# Designing an antibody against a DUF695 protein, variant by variant

Our target is the DUF695 domain-containing protein from Variovorax sp. 770b2.

Target sequence: MYRFLKEFAPGFDKATQPERFTIVWKYQGNRGMPAIAEREHMDAMEDALETADGTGSSVTPVIVSTGNNVRQWIYYVQSRQEFVDRLKVTLQKMPGLPLEVRSERDPEWKTYEAFKASVRD

Starting antibody Fv: VH: QVQLVQSGAEVKKPGSSVKVSCKASGGGFSSHPLSWVRQAPGQGLEWMGSILAILDYTNYAQKFQGRVTITADESTSTAYMELSSLRSEDTAVYYCARQDGSALRHWGQGTLVTVSS VL: DIQMTQSPSSVSASVGDRVTITCRASQGYSAFLNWYQQKPGKAPKLLIYAASTLQSGVPSRFSGSGSGTDFTLTISSLQPEDFATYYCQQLYGYGTFGQGTKVEIK

Folding the sequences together gives this model.
Amino acid sequence: MYRFLKEFAPGFDKATQPERFTIVWKYQGNRGMPAIAEREHMDAMEDALETADGTGSSVTPVIVSTGNNVRQWIYYVQSRQEFVDRLKVTLQKMPGLPLEVRSERDPEWKTYEAFKASVRD
Amino acid sequence: QVQLVQSGAEVKKPGSSVKVSCKASGGGFSSHPLSWVRQAPGQGLEWMGSILAILDYTNYAQKFQGRVTITADESTSTAYMELSSLRSEDTAVYYCARQDGSALRHWGQGTLVTVSS
Amino acid sequence: DIQMTQSPSSVSASVGDRVTITCRASQGYSAFLNWYQQKPGKAPKLLIYAASTLQSGVPSRFSGSGSGTDFTLTISSLQPEDFATYYCQQLYGYGTFGQGTKVEIK
Repeated sequence: MYRFLKEFAPGFDKATQPERFTIVWKYQGNRGMPAIAEREHMDAMEDALETADGTGSSVTPVIVSTGNNVRQWIYYVQSRQEFVDRLKVTLQKMPGLPLEVRSERDPEWKTYEAFKASVRD
Repeated sequence: QVQLVQSGAEVKKPGSSVKVSCKASGGGFSSHPLSWVRQAPGQGLEWMGSILAILDYTNYAQKFQGRVTITADESTSTAYMELSSLRSEDTAVYYCARQDGSALRHWGQGTLVTVSS
Repeated sequence: DIQMTQSPSSVSASVGDRVTITCRASQGYSAFLNWYQQKPGKAPKLLIYAASTLQSGVPSRFSGSGSGTDFTLTISSLQPEDFATYYCQQLYGYGTFGQGTKVEIK
């Protein structure tokens, strides 16, 4: 199961958001899907992260995948450090969440483009 | 191959502090939580706290809140645990252990810290 | 912090016996409930994660079960190499361990 960004606002420039963050939440669910209570915590984290007042840098949520006992969120961001700060604020509000987090530069959005190509059909 | 190599054994006086290091290799240091776990002689495992280095985000067990500080240096892939105001009860083997998924899958060799009065 | 209560504190058993160890969590997150084996002078080794999933390379005589707040590790037929101390742990942001169960030769 996945959600992904299909369309962009007019004038959107991917190159202004070259930092790719991947947030991973591993769970043990039914047939690879999370229980309702755990999904509600995941959704609350996502909502808090995406609605948080940041330092003004751009953040674009592009993919959320859920299945095989893993939920992943992929963001492209303008500032690595400002997204780190946003995520810390979110975790202070919701302590103890079981996250793995990584970032890589991806100015061409290769991960997003590869995913989008894989799901066109 | 994730490997965790810890600093050597230490002998400390009561009231002092100790700082144990844990150097990681094999990748994933910044992205995966790393825990510190201790074991006093003849006793069970005691989880002290963890750090997610990419965020400098720490969780501490309530028992150690205020005495333990866990830090990380991403450039050297090294985590540190500092325990202050040492007492004889703090004599233990201190382990670092990296979370992979829901479990601590990779463990350091342990560091014996002896606090003698 | 989550409290983990493990029982019994020790088991005296013979090779071939069925051994059952229990763990109670003050709050249950079965996806993060783990069992470890530790032998003297060595770091713990993961046996079971997510309450019932066997770690790669662990013999099938080990099994885990339970949900909610009550969890069980079972060794179906004890072998000489299984004499060790066993710990449950819940690793949900905080990684509290149970007190341990020592399995000894009878």

Every structure and every effect on binding that we discuss is a computed prediction, not a measurement.

## 1. H:Y57N

We begin in CDR-H2, where H:Tyr57 rests against Leu91 on a target helix, and replace it with asparagine. (H: and L: mark the antibody's heavy and light chains, residues without a prefix are the target's, and each chain is numbered sequentially.)

The variant scores far below the starting design. H:Asn57 still reaches Leu91, but H:Ile54 loses its contact with Arg102. A small polar amide is probably a poor substitute for an aromatic ring against a leucine.

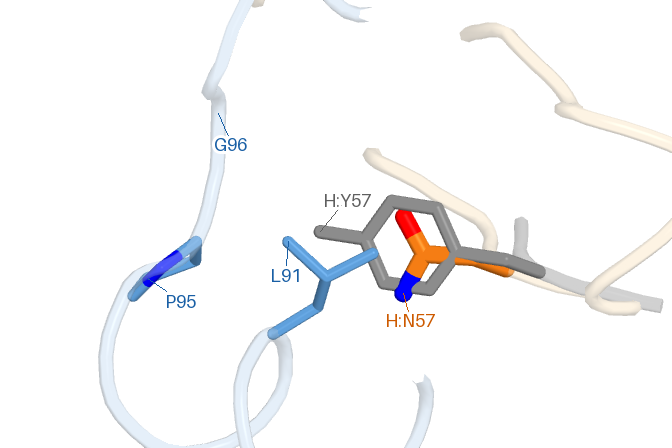
H:Y57N, with the old side chain in gray, the new one in orange, and the target's Leu91, Pro95 and Gly96 in blue. Throughout, dashed lines are the polar contacts of just the one model drawn; the description keeps to bonds found in a majority of the models.

## 2. H:I54D/H:Y57N

Now the same asparagine comes with an aspartate in place of H:Ile54, which lies along a target strand at Val101, Arg102 and Ser103.

This pair is predicted to bind far worse than the start. No reliable pose emerges, so we have no new contacts to read. Burying a charge against Val101 could be costly, but H:Y57N is damaging alone, and we cannot separate the aspartate's share.

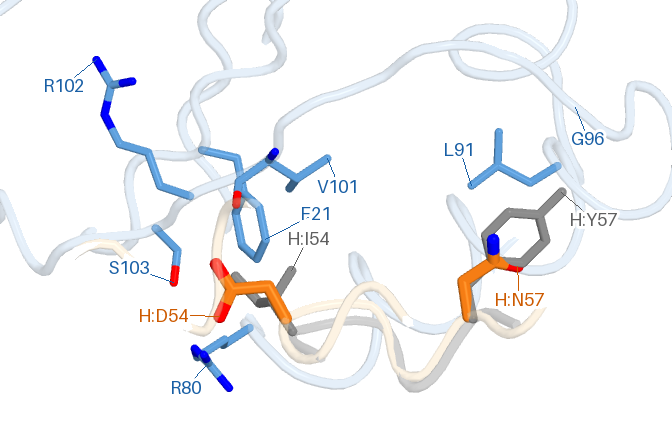
H:I54D/H:Y57N overlaid on the starting pose, near Leu91, Val101, Arg102 and Ser103.

## 3. H:L52Y/H:G101R

Next, two lightly engaged residues grow. H:Leu52, which grazes Val101, becomes tyrosine, and H:Gly101 in CDR-H3, which just reaches Lys26 and Glu100, becomes arginine.

The result scores far below the starting design. Yet H:Tyr52 hydrogen-bonds to the backbone of Leu97 and Leu99 and leans on Leu99, while H:Arg101 lies against Lys26. These added contacts don't explain the loss. Crowding by the ring or repulsion between arginine and lysine might contribute.

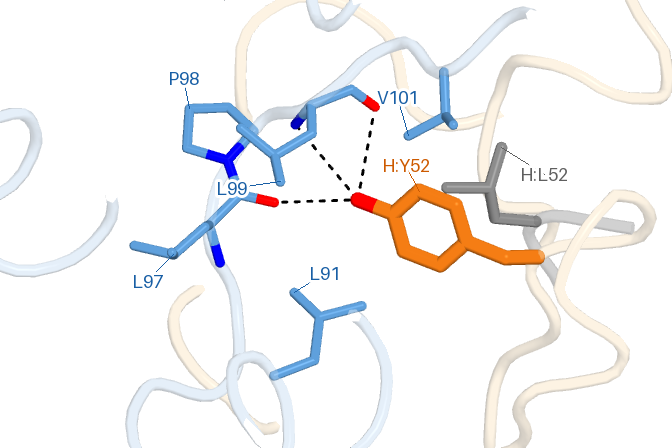
H:L52Y beside Leu97, Pro98, Leu99 and Val101.

## 4. H:L55H

H:Leu55 sits against Val84 and Leu87, two hydrophobic residues of the target helix. Here it becomes histidine.

Predicted binding is far worse than for the start, and the complex cannot be placed with confidence. The likely reason is that this greasy patch offers little to satisfy the polar nitrogens of an imidazole.

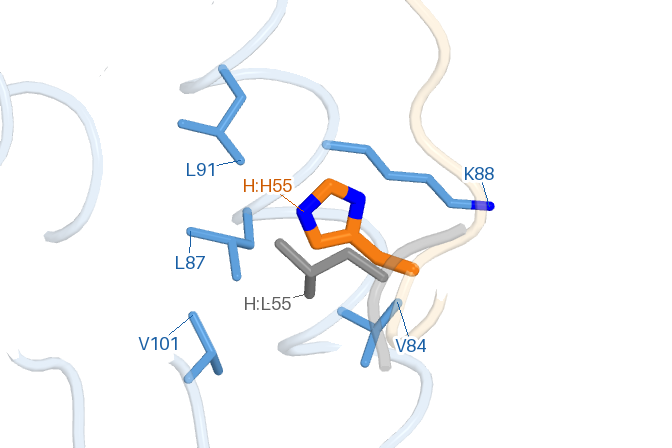
H:L55H with Val84, Leu87, Lys88 and Leu91.

## 5. H:Y57W/L:Y92V

Two tyrosines change together. H:Tyr57, on Leu91, becomes tryptophan. L:Tyr92 in CDR-L3, in faint contact with His41, Gly96 and Leu97, becomes valine.

This variant scores below the starting design. H:Trp57 keeps the Leu91 contact, L:Val92 settles on Gly96, and H:Leu55 gains packing and a backbone hydrogen bond with Lys88. Nothing there accounts for the drop. The indole may fit less well, or the light-chain tyrosine may be missed.

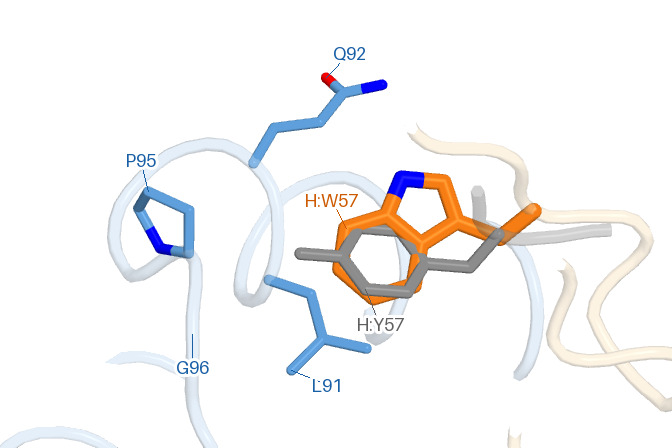
H:Y57W among Leu91, Gln92, Pro95 and Gly96.

## 6. H:L55D/L:Y92N

This time aspartate replaces H:Leu55, the partner of Val84 and Leu87, and asparagine replaces L:Tyr92 at the fringe of His41, Gly96 and Leu97.

The pair scores far below the start, with no trustworthy pose. Stripping water from a carboxylate to set it against hydrophobic side chains is expensive, which makes the aspartate a suspect, although the light-chain substitution may also matter.

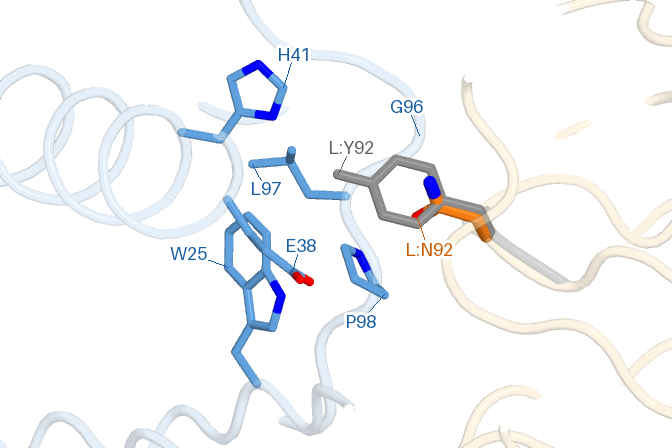
L:Y92N superimposed on the starting pose, near His41, Gly96, Leu97 and Pro98.

## 7. H:L55W

What happens when H:Leu55, on Val84 and Leu87, becomes the much larger tryptophan?

The antibody is predicted to bind far worse than the starting design. H:Trp55 touches Ile23, Val84, Leu87, Leu91 and Val101, but the pose moves. H:Asp56 now meets Lys88, and H:Tyr57 hydrogen-bonds to the backbone of Met94 and Leu97. Meanwhile H:His32 leaves Glu100, H:Ile54 leaves Arg102, and the salt bridge from H:Asp100 to Lys26 breaks. It seems the indole fits only at the expense of interactions elsewhere.

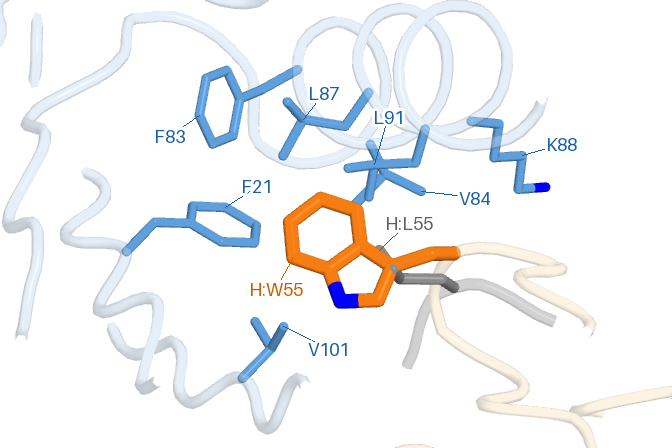
H:L55W surrounded by Phe21, Phe83, Val84, Leu87, Leu91 and Val101.

## 8. H:Y57F

We return to H:Tyr57, against Leu91, and remove just its hydroxyl to make phenylalanine.

This scores above the start and becomes the best design so far, so we carry H:Y57F forward. The ring now contacts Lys88 and Gln92 as well as Leu91. Without a hydroxyl to keep solvated, it can probably nestle closer to the helix, while retaining the flat nonpolar face that asparagine lacks.

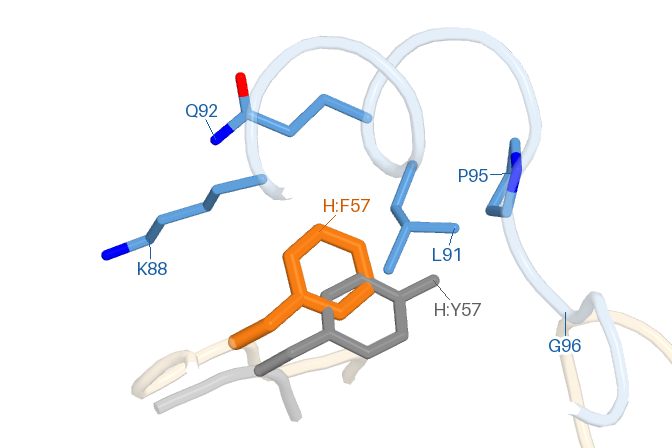
H:Y57F alongside Lys88, Leu91 and Gln92.

## 9. H:I54F

Phenylalanine now also replaces H:Ile54, the residue lying over Val101, Arg102 and Ser103.

Compared with the best design so far, the variant is predicted to bind worse. H:Phe54 keeps those strand contacts and extends to Phe21 and Arg80, so lost contacts are not the explanation. Perhaps the compact, branched isoleucine matches this surface better than a rigid ring does.

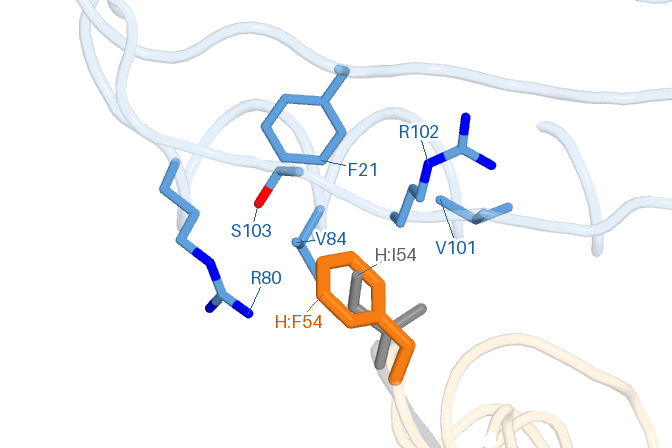
H:I54F with Phe21, Arg80, Val101, Arg102 and Ser103.

## 10. H:D100V/L:T53N

H:Asp100 forms a salt bridge with Lys26 but also sits near the negative charge of Glu100. It becomes valine, while L:Thr53 in CDR-L2, which brushes Gln28, becomes asparagine.

The variant scores about level with the best design so far, and neither substitution is kept. H:Val100 hardly reaches Lys26 or Glu100, and L:Asn53 takes up contact with Gln28 as L:Ala50 loses it. Plausibly these are even trades: an attraction disappears along with a repulsion, and Gln28 swaps partners.

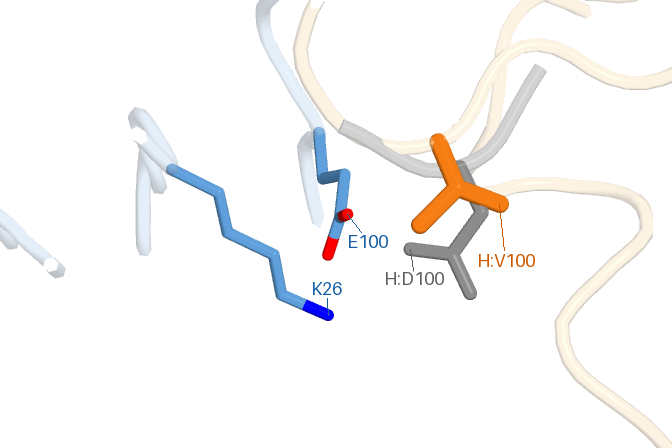
H:D100V next to Lys26 and Glu100.

## 11. H:L55N

Asparagine, close to leucine in size but polar, takes the place of H:Leu55 against Val84 and Leu87.

It scores far below the best design so far. H:Asn55 holds on to Leu87 alone, and the antibody repositions. H:Ser31 meets Arg102, H:Asn59 hydrogen-bonds to the Gly96 backbone, and H:Glu74 forms a salt bridge with Arg80. Gone are a hydrogen bond from H:His32 to Glu100, the contact of H:Ile54 with Arg102, and the salt bridge from H:Asp100 to Lys26. Taken with histidine, aspartate and tryptophan, this suggests that the site needs both leucine's size and its hydrophobicity.

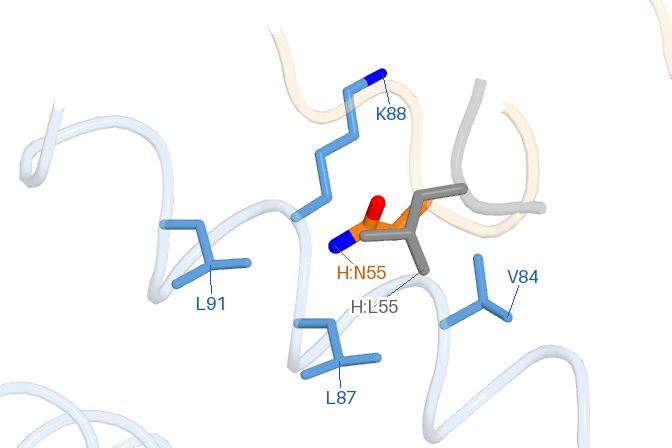
H:L55N facing Val84, Leu87, Lys88 and Leu91.

## 12. L:Q55E

Over in CDR-L2, L:Gln55 has no consistent contact with the target. It becomes glutamate.

Predicted binding is essentially unchanged, and the best design so far keeps its glutamine. L:Glu55 finds no lasting partner either, so the new charge is presumably too distant to matter.

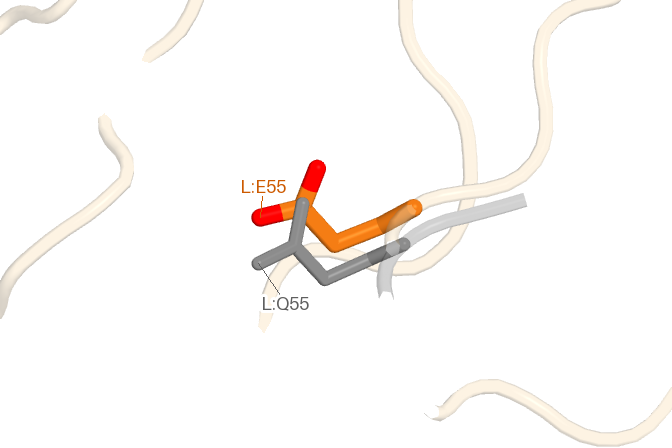
L:Q55E, with no target residue near enough to be drawn.

## 13. H:P33F

In CDR-H1, H:Pro33 only skims Leu99. The substitution here is to phenylalanine.

The variant is predicted to bind better than the best design so far, and H:P33F joins H:Y57F. The new ring makes only glancing contact with Leu97 and Leu99, which hardly explains the gain. It may shelter those leucines a little, or removing proline may let the loop settle differently.

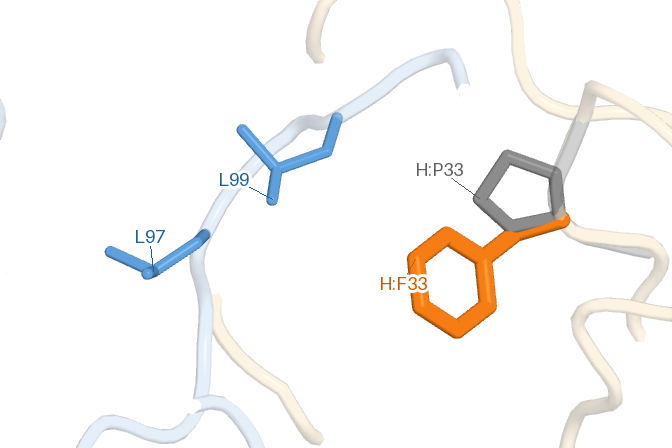
H:P33F near Leu97 and Leu99.

## 14. H:Q99R/L:F32W

Both of these substitutions border Pro98. H:Gln99 in CDR-H3, which scarcely reaches it, becomes arginine, and L:Phe32 in CDR-L1, which rests on it, becomes tryptophan.

Together they score above the best design so far, and both are kept. H:Arg99 now presses against Pro98, while L:Trp32 spans Trp25, Glu38, His41 and Pro98. The longer arginine and broader indole probably fill space that was open before, though we cannot credit either one alone.

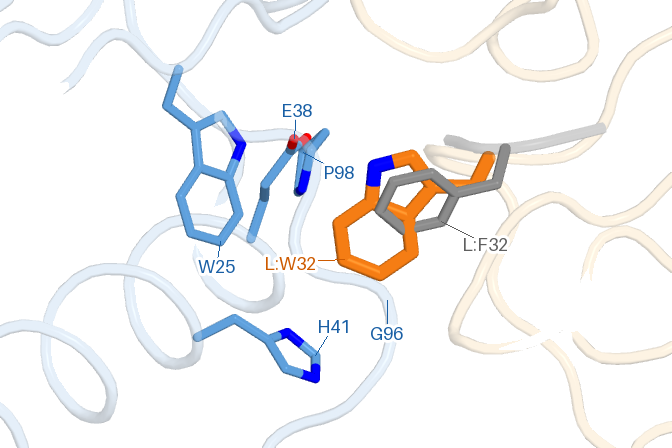
L:F32W with Trp25, Glu38, His41 and Pro98.

## The resulting design and what the predictions favor

The best design overall carries H:P33F/H:Y57F/H:Q99R/L:F32W. It is predicted to bind far better than the start, and its interface is modelled with confidence.

Final sequence: VH: QVQLVQSGAEVKKPGSSVKVSCKASGGGFSSHFLSWVRQAPGQGLEWMGSILAILDFTNYAQKFQGRVTITADESTSTAYMELSSLRSEDTAVYYCARRDGSALRHWGQGTLVTVSS VL: DIQMTQSPSSVSASVGDRVTITCRASQGYSAWLNWYQQKPGKAPKLLIYAASTLQSGVPSRFSGSGSGTDFTLTISSLQPEDFATYYCQQLYGYGTFGQGTKVEIK

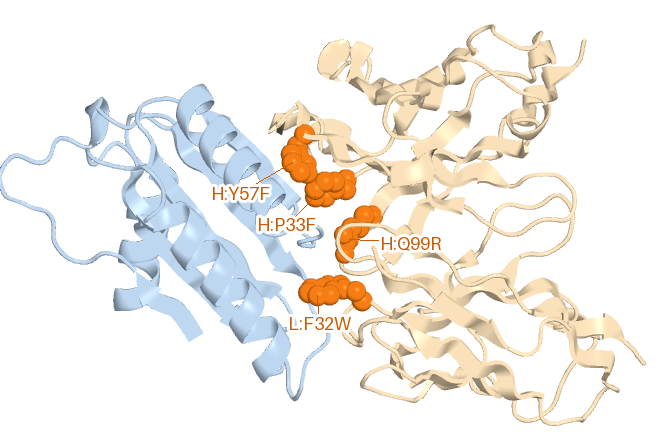
The whole final complex, with the target in pale blue, the antibody in pale orange, and the side chains that differ from the start as orange spheres.

So what does this target want from a binder? Along its helix, the predictions favor closely fitted nonpolar side chains: H:Leu55 on Val84 and Leu87, and H:Phe57 across Lys88, Leu91 and Gln92. On its strand they favor the branched H:Ile54, in a pose where H:Ser31 pairs backbone to backbone with Val101 and H:His32 hydrogen-bonds to Glu100.

The room for larger side chains appears to lie around the loop from Leu97 to Leu99, where H:Phe33 is favored, as is the pairing of H:Arg99 with L:Trp32. The salt bridge from H:Asp100 to Lys26 remains but looks negotiable, at least alongside L:T53N.

The predictions argue against polar or charged replacements for H:Ile54, H:Leu55 and H:Phe57, against extra bulk at the first two, and against the H:L52Y/H:G101R combination. Several variants gain contacts and still score lower, so what the predictions favor is added packing that leaves the hydrophobic fit of CDR-H2 undisturbed.